# A nanobody against a DUF4468 domain-containing protein from Mucilaginibacter

Target sequence: MMKYLYVLILLVFYNSSFAQQINGVEGLQIGKTESEVLSALKIDPSVVIDGSLKTMKFIEKNKDKVFKVIYDPLSPLVKSILDSKLDLDASLNKLYIKKCKDAVSYSIPKYEVYGTTLNNIILTFYKGSLIKILTVDSKGDNNQFLAVFESKYGEGEVNESKSVLDACGNYSLSKSNTWKTGDPDILAINVKHDYCIKEDDQPKQVIENRFVIQYSALYEAMLACAKTGETIR

Starting nanobody, numbered sequentially like the target: QVQLQESGGGLVQAGGSLRLSCVASGRISSFTIMVWFRQAPGKERKFVAAIYEDRTSYAESVKGRFTISRDNAKNTVHLQMNSLKPEDTAVYYCHSFNLDIFPEYWGKGTQVTVSS

In silico complex, binder last:
């Protein structure tokens, strides 16, 4: 009797160590098709906004804030790199996503998930499958979602650092939360930057969060395709 | 999560050479800038060199003497330092910055000491 109880206790502890899975957020799941995801969003496909164009406009609006704060000594190199990827004509010919015929991105204003709202979503598909969920938020619109996500999955692995000097002479603060997803090819991460800029010579504190779930190997394959125009398996 | 580990530091005579290496324990994406910074005692960290794909950038004080390179097969970035001067004495840090989602990682540093 005691021997079998000990074995049962070991089996219970062994089974209870089951690894968590993070493949997405409810109806937005890595690997789902465009139709499956749009159906989960209850969105008529005829009204879906081109995510590549909206991503380009968002990046252009915000490109200098990060690089002035974090990498001002690198500004000429970094601006040259970003400008080559963010050319306004690129929606036609030069955006990495548009150069790869198997890739498409969608901009989704909001999605109800975990009893809260996730805002400002960019979804990227490659070969008909969802490979990246991205949000970028500097207004606190996703703070409740992030709190609920952390309550559900814990903090993950936390990395904090003082980055480079910001425009106000203080070190910018960087914090990333990286979650174990149960799949080594799936990255789940939030990156928070807390930094100061000057507007009209007045200091202004900025807090940005970038929340990402992505299939990293496929995202790299999509990027290689975008550079050559060839589909990579 | 990326972890960065530097190696190759040490003591060298002025005019000598060293080769630093930085190994990443994780996937380096094609959006990642790899950077070398250095910090002399009592001073702030200063930019030394950066590489993004096949593009490089150098601080003025090291141009022509230092070469940054990348070995993608080994997830390794190198800093070849030639014609070393005593003012190159510092702790050298490997740093990564992703242009897409902006996570930053820092190595623990490796000491370089250049004697006169």
């Amino acid at each position: 009797m005691m021997k079998y109880l000990y074995v049962l206790i070991l089996l219970v502890f062994y089974n209870s160590s089951f690894a968590q899975q993070i493949n997405g957020v409810e109806g937005l799941q890595i690997g789902k098709t465009e139709s499956e995801v749009l159906s989960a969003l209850k969105i008529d496909p005829s009204v879906v906004i081109d995510g590549s164009l909206k991503t380009m406009k968002f990046i252009e609006k915000n490109k200098d804030k990060v690089f002035k704060v974090i990498y001002d000594p690198l500004s000429p190199l970094v601006k040259s790199i970003l400008d080559s990827k963010l050319d306004l004509d690129a929606s036609l010919n030069k955006l990495y996503i548009k150069k790869c015929k198997d890739a498409v991105s969608y901009s989704i204003p909001k999605y109800e998930v975990y009893g809260t709202t996730l805002n400002n979503i960019i979804l990227t598909f490659y070969k008909g499958s969802l490979i990246k969920i991205l949000t970028v938020d500097s207004k606190g619109d996703n703070n409740q979602f992030l709190a609920v996500f952390e309550s559900k999955y814990g903090e993950g692995e936390v990395n904090e650092s003082k980055s480079v000097l910001d425009a106000c002479g203080n070190y910018s603060l960087s914090k990333s939360n990286t979650w174990k997803t149960g799949d080594p090819d799936i990255l789940a991460i939030n990156v928070k930057h807390d930094y100061c800029i000057k507007e009209d010579d007045q200091p202004k504190q900025v807090i940005e969060n970038r929340f990402v779930i992505q299939y990293s190997a496929l995202y790299e394959a999509m990027l290689a395709c975008a550079k050559t125009g060839e589909t990579i398996r | 999560q990326v972890q960065l580990q530097e190696s190759g530091g040490g003591l060298v005579q002025a005019g000598g050479s060293l080769r630093l290496s930085c190994v990443a324990s994780g996937r380096i994406s094609s959006f990642t800038i790899m950077v070398w910074f250095r910090q002399a005692p009592g001073k702030e960290r200063k930019f030394v060199a950066a590489i993004y794909e096949d593009r490089t950038s150098y601080a003025e004080s090291v141009k022509g003497r230092f070469t940054i390179s990348r070995d993608n097969a080994k997830n390794t970035v190198h800093l070849q330092m030639n014609s070393l001067k005593p003012e190159d004495t510092a702790v050298y840090y490997c740093h990564s910055f992703n242009l897409d989602i902006f996570p930053e990682y820092w190595g623990k540093g490796t000491q370089v000491t250049v004697s006169s």

The structures and effects we discuss are a model's predictions, plausible but not verified by experiment.

## Polar and hydrophobic positions across the CDRs

We begin in the nanobody's CDR2 with Glu53 to Leu. The glutamate forms a salt bridge with Lys227, on a target helix. This substitution is predicted to destabilize the complex, so the starting design remains our incumbent, the best design so far. The model cannot place the variant reliably, but a likely cost is that leucine offers the lysine no complementary charge.

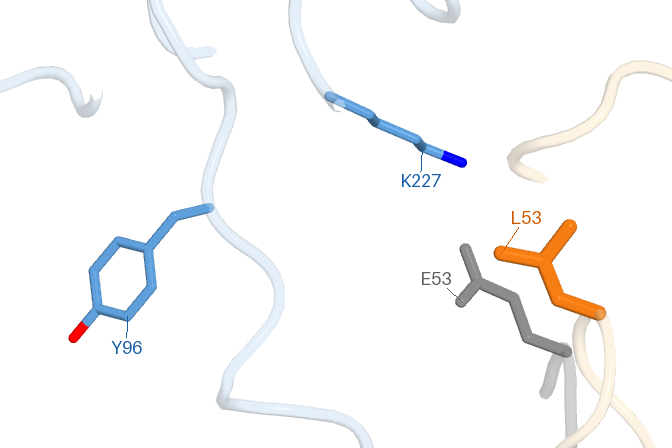
Glu53 to Leu near target Tyr96 and Lys227, with the old side chain gray, the new one orange and target residues blue. Each close-up shows one of several predicted models, with close polar atoms joined by dashes; the text counts only contacts that most of the models share.

Now take Ile33 to Leu in CDR1, Ala50 to Gly in CDR2, and Asp100 to Ser and Tyr105 to Leu in CDR3. Asp100 pairs with target Lys132 and both hydrogen-bonds to and rests against target Tyr219. Tyr105 grazes target Asn159 and Ile189, while the others make no lasting contact. By the model, this variant is far less likely to bind, and its placement is uncertain. Losing the aspartate's charge is a plausible cause, though we cannot separate it from the other changes.

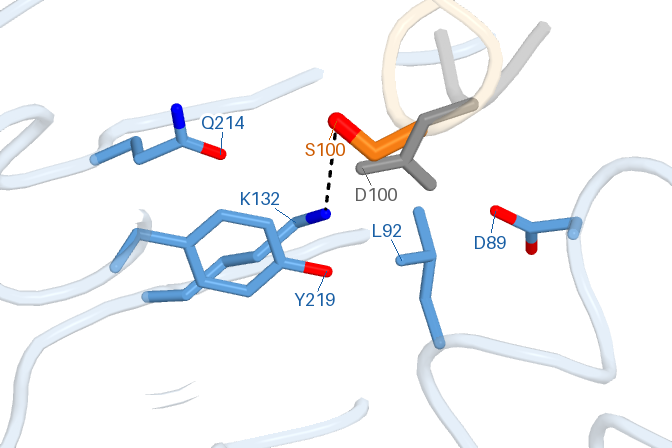
Asp100 to Ser, with target Lys132, Gln214 and Tyr219.

Arg27 to Gly removes a CDR1 side chain that only brushes target Ser216, Ala217 and Glu220. The substitution is predicted to be damaging. No dependable binding geometry emerges, and such light contacts explain little; perhaps glycine leaves the loop too flexible.

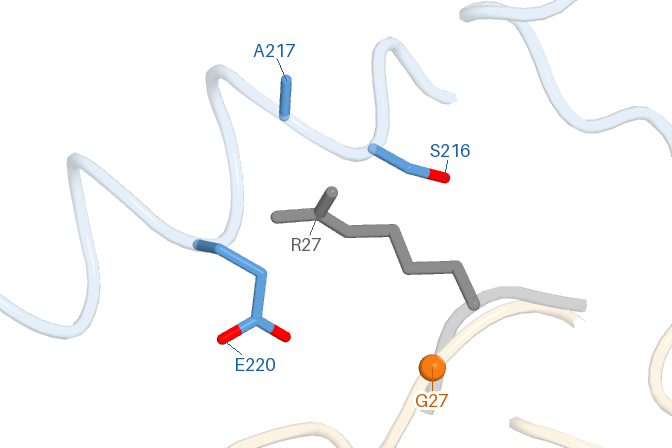
Arg27 to Gly, with target Ser216, Ala217 and Glu220.

## CDR3 and the target's strands

Consider Ser29 to Arg and Ile33 to Leu in CDR1, with His95 to Tyr and Phe102 to Glu in CDR3. Phe102 lies against target Arg210, and its backbone hydrogen-bonds to target His193. Ser29 skims target Glu220; Ile33 and His95 have no steady partner. The combination is predicted to destabilize the complex severely, and the model settles on no arrangement. Glutamate might seem a match for Arg210, but target Glu208 is also nearby and could repel it. Any of these substitutions could be responsible.

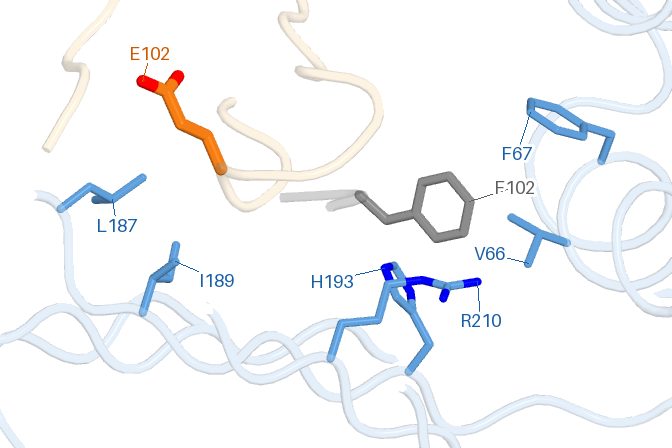
Phe102 to Glu, with the variant laid onto the earlier design's pose, near target Ile189, His193 and Arg210.

Further along CDR3 comes Glu104 to Leu. The glutamate hydrogen-bonds to target Ser163 and, through its backbone, to target Asn159. The model makes this variant less likely to bind and gives it no reliable position. Leucine's side chain cannot accept a hydrogen bond, which probably suits this polar patch poorly.

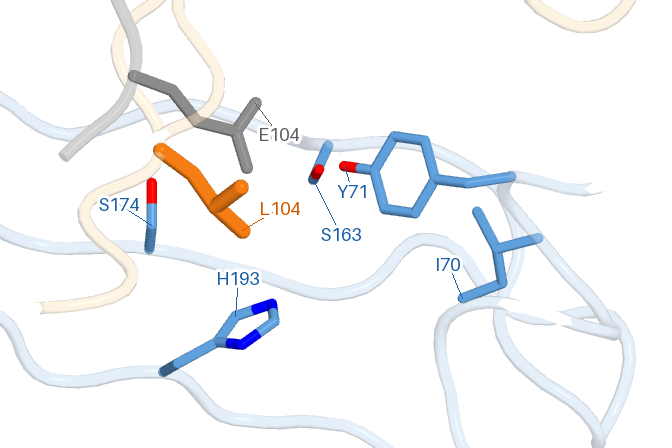
Glu104 to Leu, with target Ser163, Ser174 and His193.

Next door, Tyr105 to Phe removes just a hydroxyl from a ring in glancing contact with target Asn159 and Ile189. The predicted effect is damaging. We have no trustworthy structure for the variant, and the tyrosine's contacts do not explain the loss.

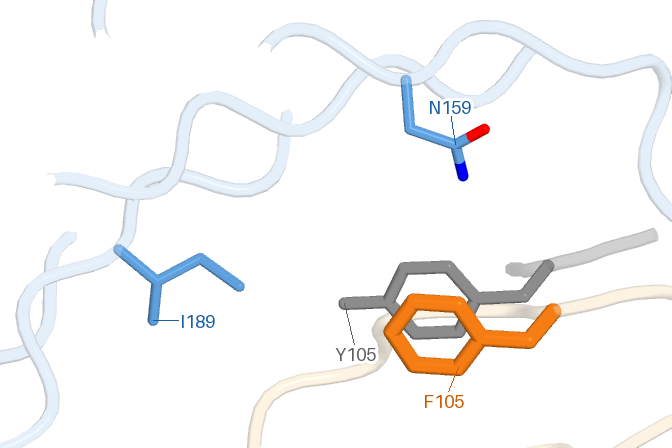
Tyr105 to Phe, with target Asn159 and Ile189.

Suppose we combine Ser29 to Asp and Phe31 to His in CDR1 with Phe97 to Tyr and Glu104 to Gln in CDR3. Phe31 nestles against target Tyr219 and Leu223. Ser29 sits by target Glu220, Glu104 bonds to target Ser163 and Asn159, and Phe97 has no stable contact. Binding becomes much less likely, by the model, with no well-defined complex. An acid beside Glu220 and a polar ring against Leu223 are both suspects, but neither is tested alone.

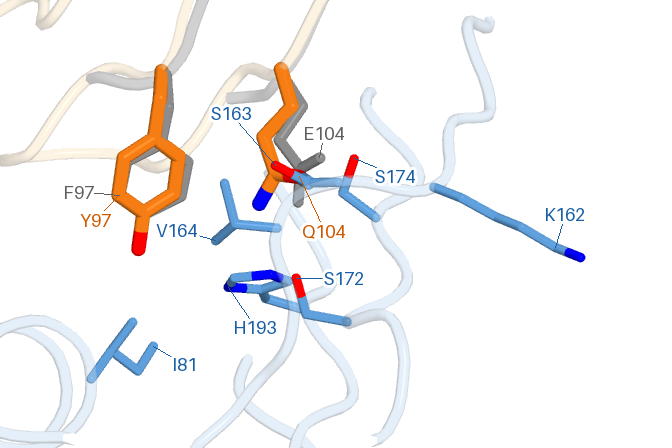
Glu104 to Gln and Phe97 to Tyr, with target Ser163, Ser174 and His193.

## CDR2 and the aromatic residues of CDR3

Here we have Tyr52 to Arg and Ser57 to Asp in CDR2, with Phe97 to Tyr and Phe102 to Tyr in CDR3. Only Phe102 holds steady contacts, with target His193 and Arg210. The set is predicted to destabilize the complex. Its geometry is unresolved, so we cannot tell whether the new charges or the added hydroxyls matter more.

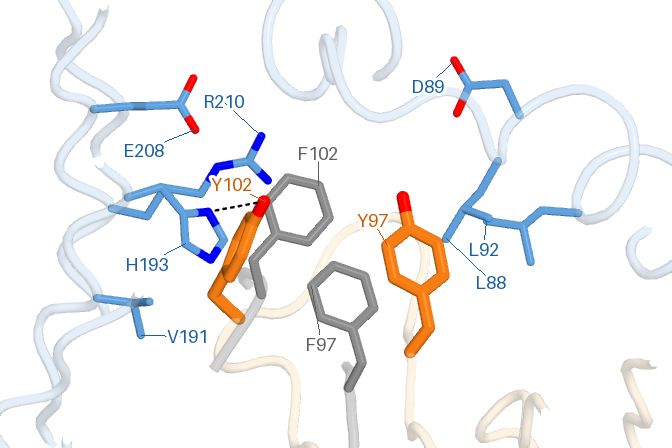
Phe102 to Tyr and Phe97 to Tyr, with target His193, Glu208 and Arg210.

Another variant joins Ile33 to Tyr, Tyr52 to Leu, Glu53 to Gln and Glu104 to Phe. Ile33 and Tyr52 lack persistent partners, whereas Glu53 pairs with target Lys227 and Glu104 bonds to target Ser163 and Asn159. This is predicted to be highly damaging, and the model cannot dock it convincingly. The loss of both acids may contribute, in keeping with the single leucine substitutions at those positions.

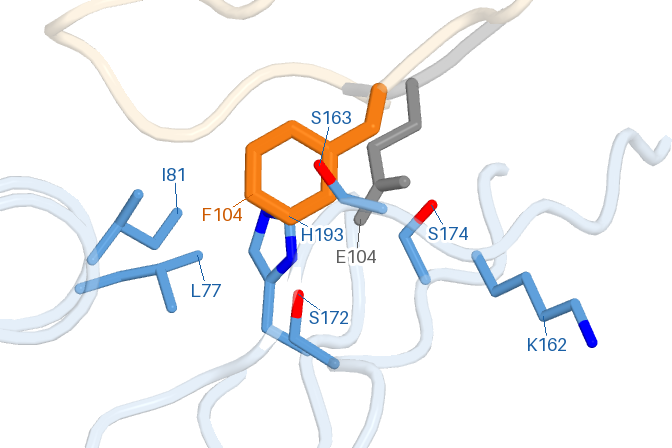
Glu104 to Phe, with target Ser163, Ser172, Ser174 and His193.

What about Phe97 to Tyr alone? The phenylalanine makes no sustained contact with the target. By the model, the variant is less likely to bind, again without a settled pose. Contacts offer no explanation, though the hydroxyl might disturb how CDR3 folds.

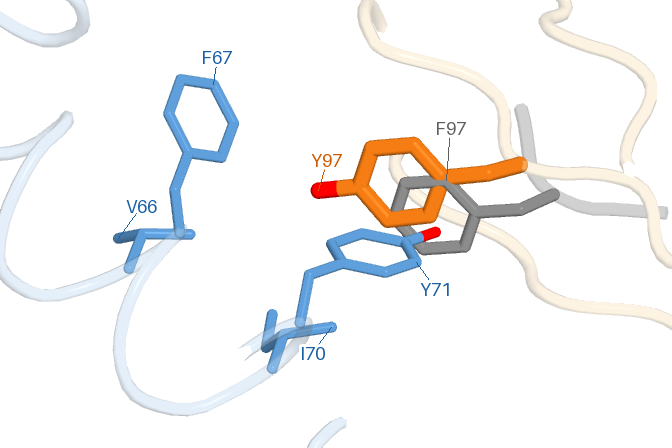
Phe97 to Tyr, with target Phe67, Ile70 and Tyr71.

Then there is Phe102 to Arg, replacing the ring that lies against target Arg210 while its backbone bonds to target His193. This substitution is predicted to stabilize the complex, and the variant becomes the incumbent. Arg102 keeps both interactions and adds a salt bridge to target Glu208. Elsewhere, nanobody Ile33 now meets target Leu82 and Leu86, and nanobody Gln1 settles against target Thr178. The salt bridge apparently outweighs the like charge of Arg210, and none of the other side chains tried here could form it.

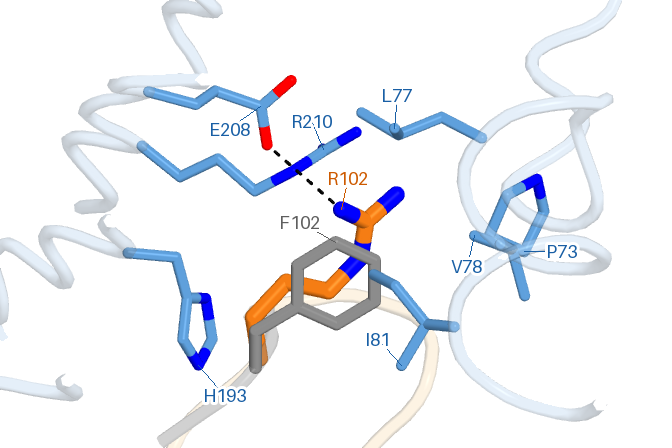
Phe102 to Arg, with target His193, Glu208 and Arg210.

On that background we try Tyr52 to Gly, Ser57 to Gln, Leu99 to Ile and Arg102 to Leu. In the incumbent, Tyr52 grazes target Leu92 and Leu95, and Ser57 bonds to the backbone of target Asp87. CDR3's Leu99 sits against target Leu74, Val78 and Leu82, and Arg102 pairs with target Glu208. The variant is predicted to destabilize the complex greatly, and we keep the incumbent. No reliable pose remains. Giving up the salt bridge probably hurts, although the other substitutions may as well.

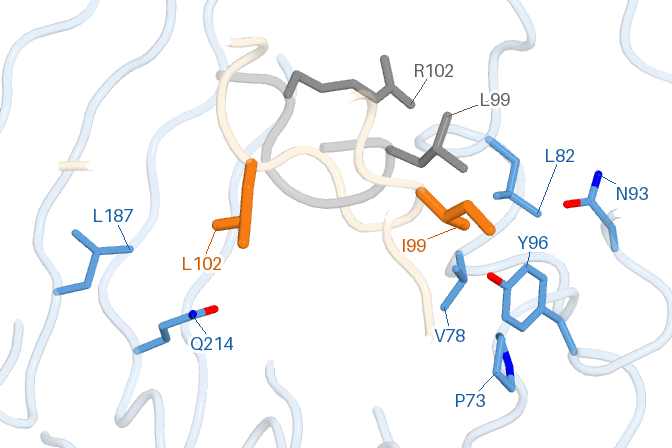
Arg102 to Leu and Leu99 to Ile, with target Val78, Leu82 and Leu187.

## CDR1 and the target's helices

Phe31 to Leu alters a side chain that now touches target Pro73, Leu74, Ile97 and Leu223. The model predicts this to be advantageous, and we carry it forward with Arg102. Of those partners, Leu31 keeps only Leu223, and nanobody Leu99 loses target Val78. However, nanobody Ser29 gains a hydrogen bond to target Glu220, and framework Glu44 reaches target Leu165. A smaller side chain that is still hydrophobic may let CDR1 sit more comfortably against the helix.

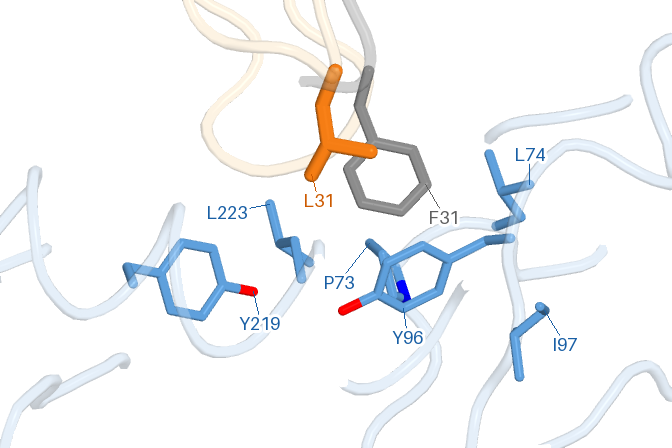
Phe31 to Leu, with target Pro73, Leu74, Ile97 and Leu223.

## The target's loop around Leu88 and the strands beside CDR3

Ser57 to Ala trims a CDR2 residue that now rests on target Leu88. By the model, this variant is less likely to bind than the incumbent. Alanine only brushes Leu88. Nanobody Glu104 gains a bond to target Ser163, but nanobody Glu44, Arg45 and Arg55 lose their hold on target Leu165, Ser163 and Leu95, respectively. The cost may lie in this wider loosening, particular to the present pose.

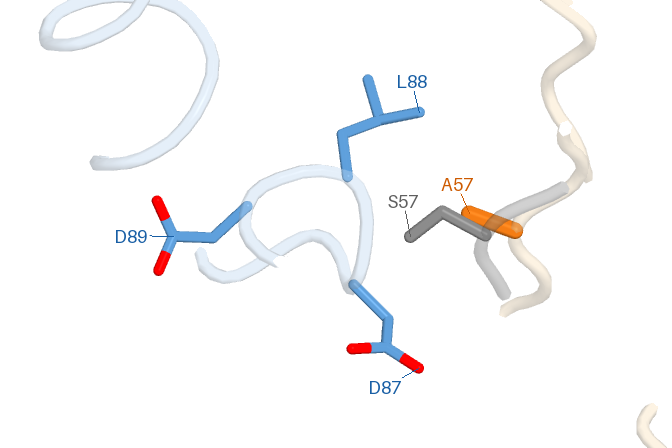
Ser57 to Ala, with target Asp87, Leu88 and Asp89.

With Tyr105 to Arg, we replace a CDR3 ring now lying against target Asn159. A large destabilization of the complex is predicted. Arg105 hydrogen-bonds to target Ser176, and nanobody Glu104 and Trp106 gain bonds to target Ser163 and the Lys162 backbone. Meanwhile, Glu104 loses its backbone bond to Asn159, and nanobody Arg45 leaves Ser163. New hydrogen bonds evidently need not help. Since phenylalanine also fares worse, the site may prefer tyrosine's ring and hydroxyl together.

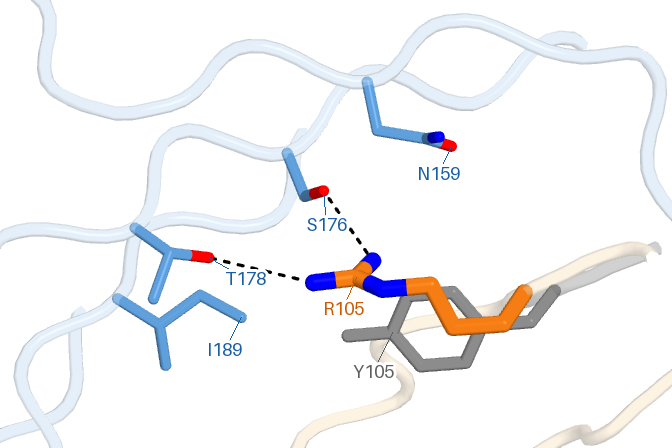
Tyr105 to Arg, with target Asn159, Ser176 and Ile189.

Now consider Ser30 to His and Ile33 to Tyr in CDR1, with Arg55 to Tyr and Ser57 to Trp in CDR2. Ser30 bonds to target Glu220 through side chain and backbone. Ile33 and Ser57 touch target Leu88, while Arg55 bonds to the backbone of target Ser91 and leans on target Leu95. The predicted result is very damaging. His30 contacts target Glu220 and Leu223 but keeps only the backbone bond. Tyr33 and Trp57 meet target Leu92 instead, and Tyr55 retains only Leu95. Nanobody Glu104 gains its bond to target Ser163, while Arg45 and Trp106 lose target Ser163 and Ser161. Together, the bulky rings may crowd this surface.

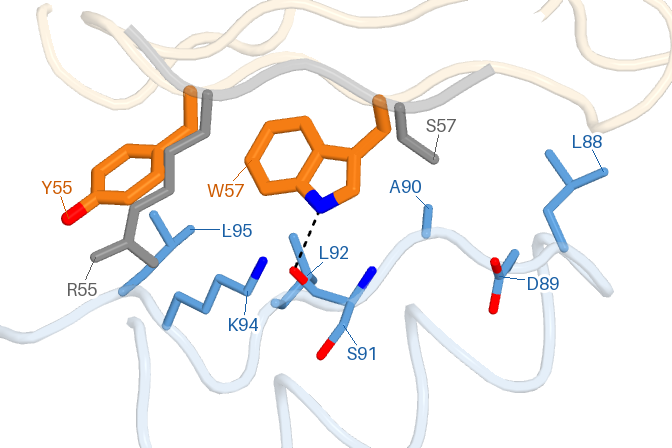
Ser57 to Trp and Arg55 to Tyr, with target Leu88, Ser91, Leu92 and Leu95.

We turn to Ile33 to Val, Arg55 to Ala, Ser57 to Ala and Pro103 to Val. Ile33 and Ser57 again start on target Leu88, Arg55 on target Ser91 and Leu95, and CDR3's Pro103 on target Ile189 and Val191. This variant is more likely to bind, by the model, and becomes the incumbent. Val103 keeps the proline's partners, Val33 has no steady contact, and the alanines only skim the target loop.

The pose shifts: nanobody Leu31 gains target Pro73 and Leu74, and nanobody Tyr52 also reaches Leu74. Nanobody Arg45, Glu104 and Trp106 lose interactions with target Ser163, Asn159 and Ser161, respectively. Smaller side chains may permit a better seating, but no single substitution can take the credit. Notice that Ser57 to Ala is unfavorable alone, so context matters.

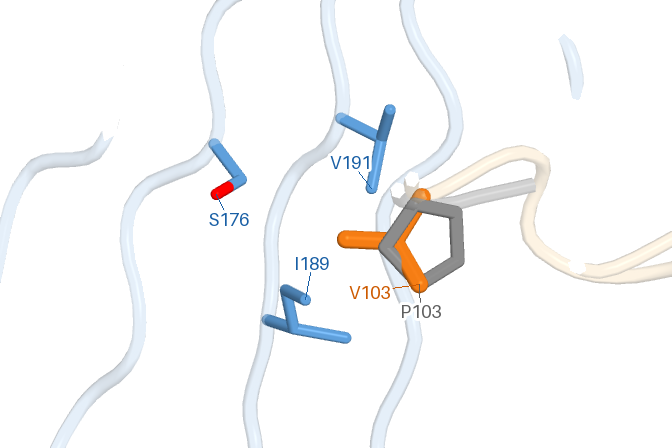
Pro103 to Val, with target Ser176, Ile189 and Val191.

## The whole interface

That variant is the best overall, carrying Leu31, Val33, Ala55, Ala57, Arg102 and Val103. The model is confident in its interface and considers it far more likely to bind than the starting design.

Final nanobody: QVQLQESGGGLVQAGGSLRLSCVASGRISSLTVMVWFRQAPGKERKFVAAIYEDATAYAESVKGRFTISRDNAKNTVHLQMNSLKPEDTAVYYCHSFNLDIRVEYWGKGTQVTVSS

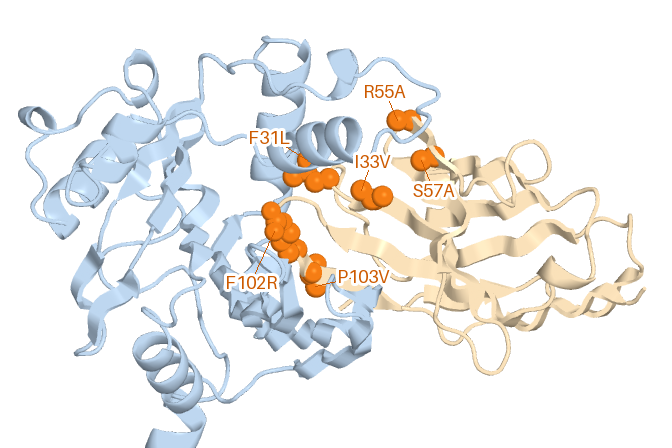
The final complex, target pale blue and nanobody pale orange, with side chains that differ from the start as orange spheres.

So what do the predictions favor? In CDR3, they favor matched charges around a hydrophobic center: Asp100 for target Lys132, Tyr71 and Tyr219, Arg102 for target Glu208, and polar Glu104 for target Ser163. Nonpolar Ile101 and Val103 cover target Ile189, Val191 and Val212, Leu99 meets target Leu74 and Leu77, and Tyr105 lies on target Asn159.

In CDR1, they favor serines at 29 and 30 for target Glu220, and leucine at 31 for target Pro73, Leu74 and Leu223. In CDR2, Glu53 and Asp54 pair with target Lys227 and Lys94, Tyr52 covers target Leu74 and Leu95, and Thr56 bonds to target Asp89. The framework contributes too, with Phe37 and Trp106 on target Val164 and Lys63 paired with target Asp87.

The predictions discourage replacing the acids at 53 and 104 with hydrophobic residues, and altering Arg27, Phe97 or Tyr105 merely because their contacts look minor. At nanobody positions 33, 55 and 57, they favor small side chains over large rings, on evidence from combined substitutions only.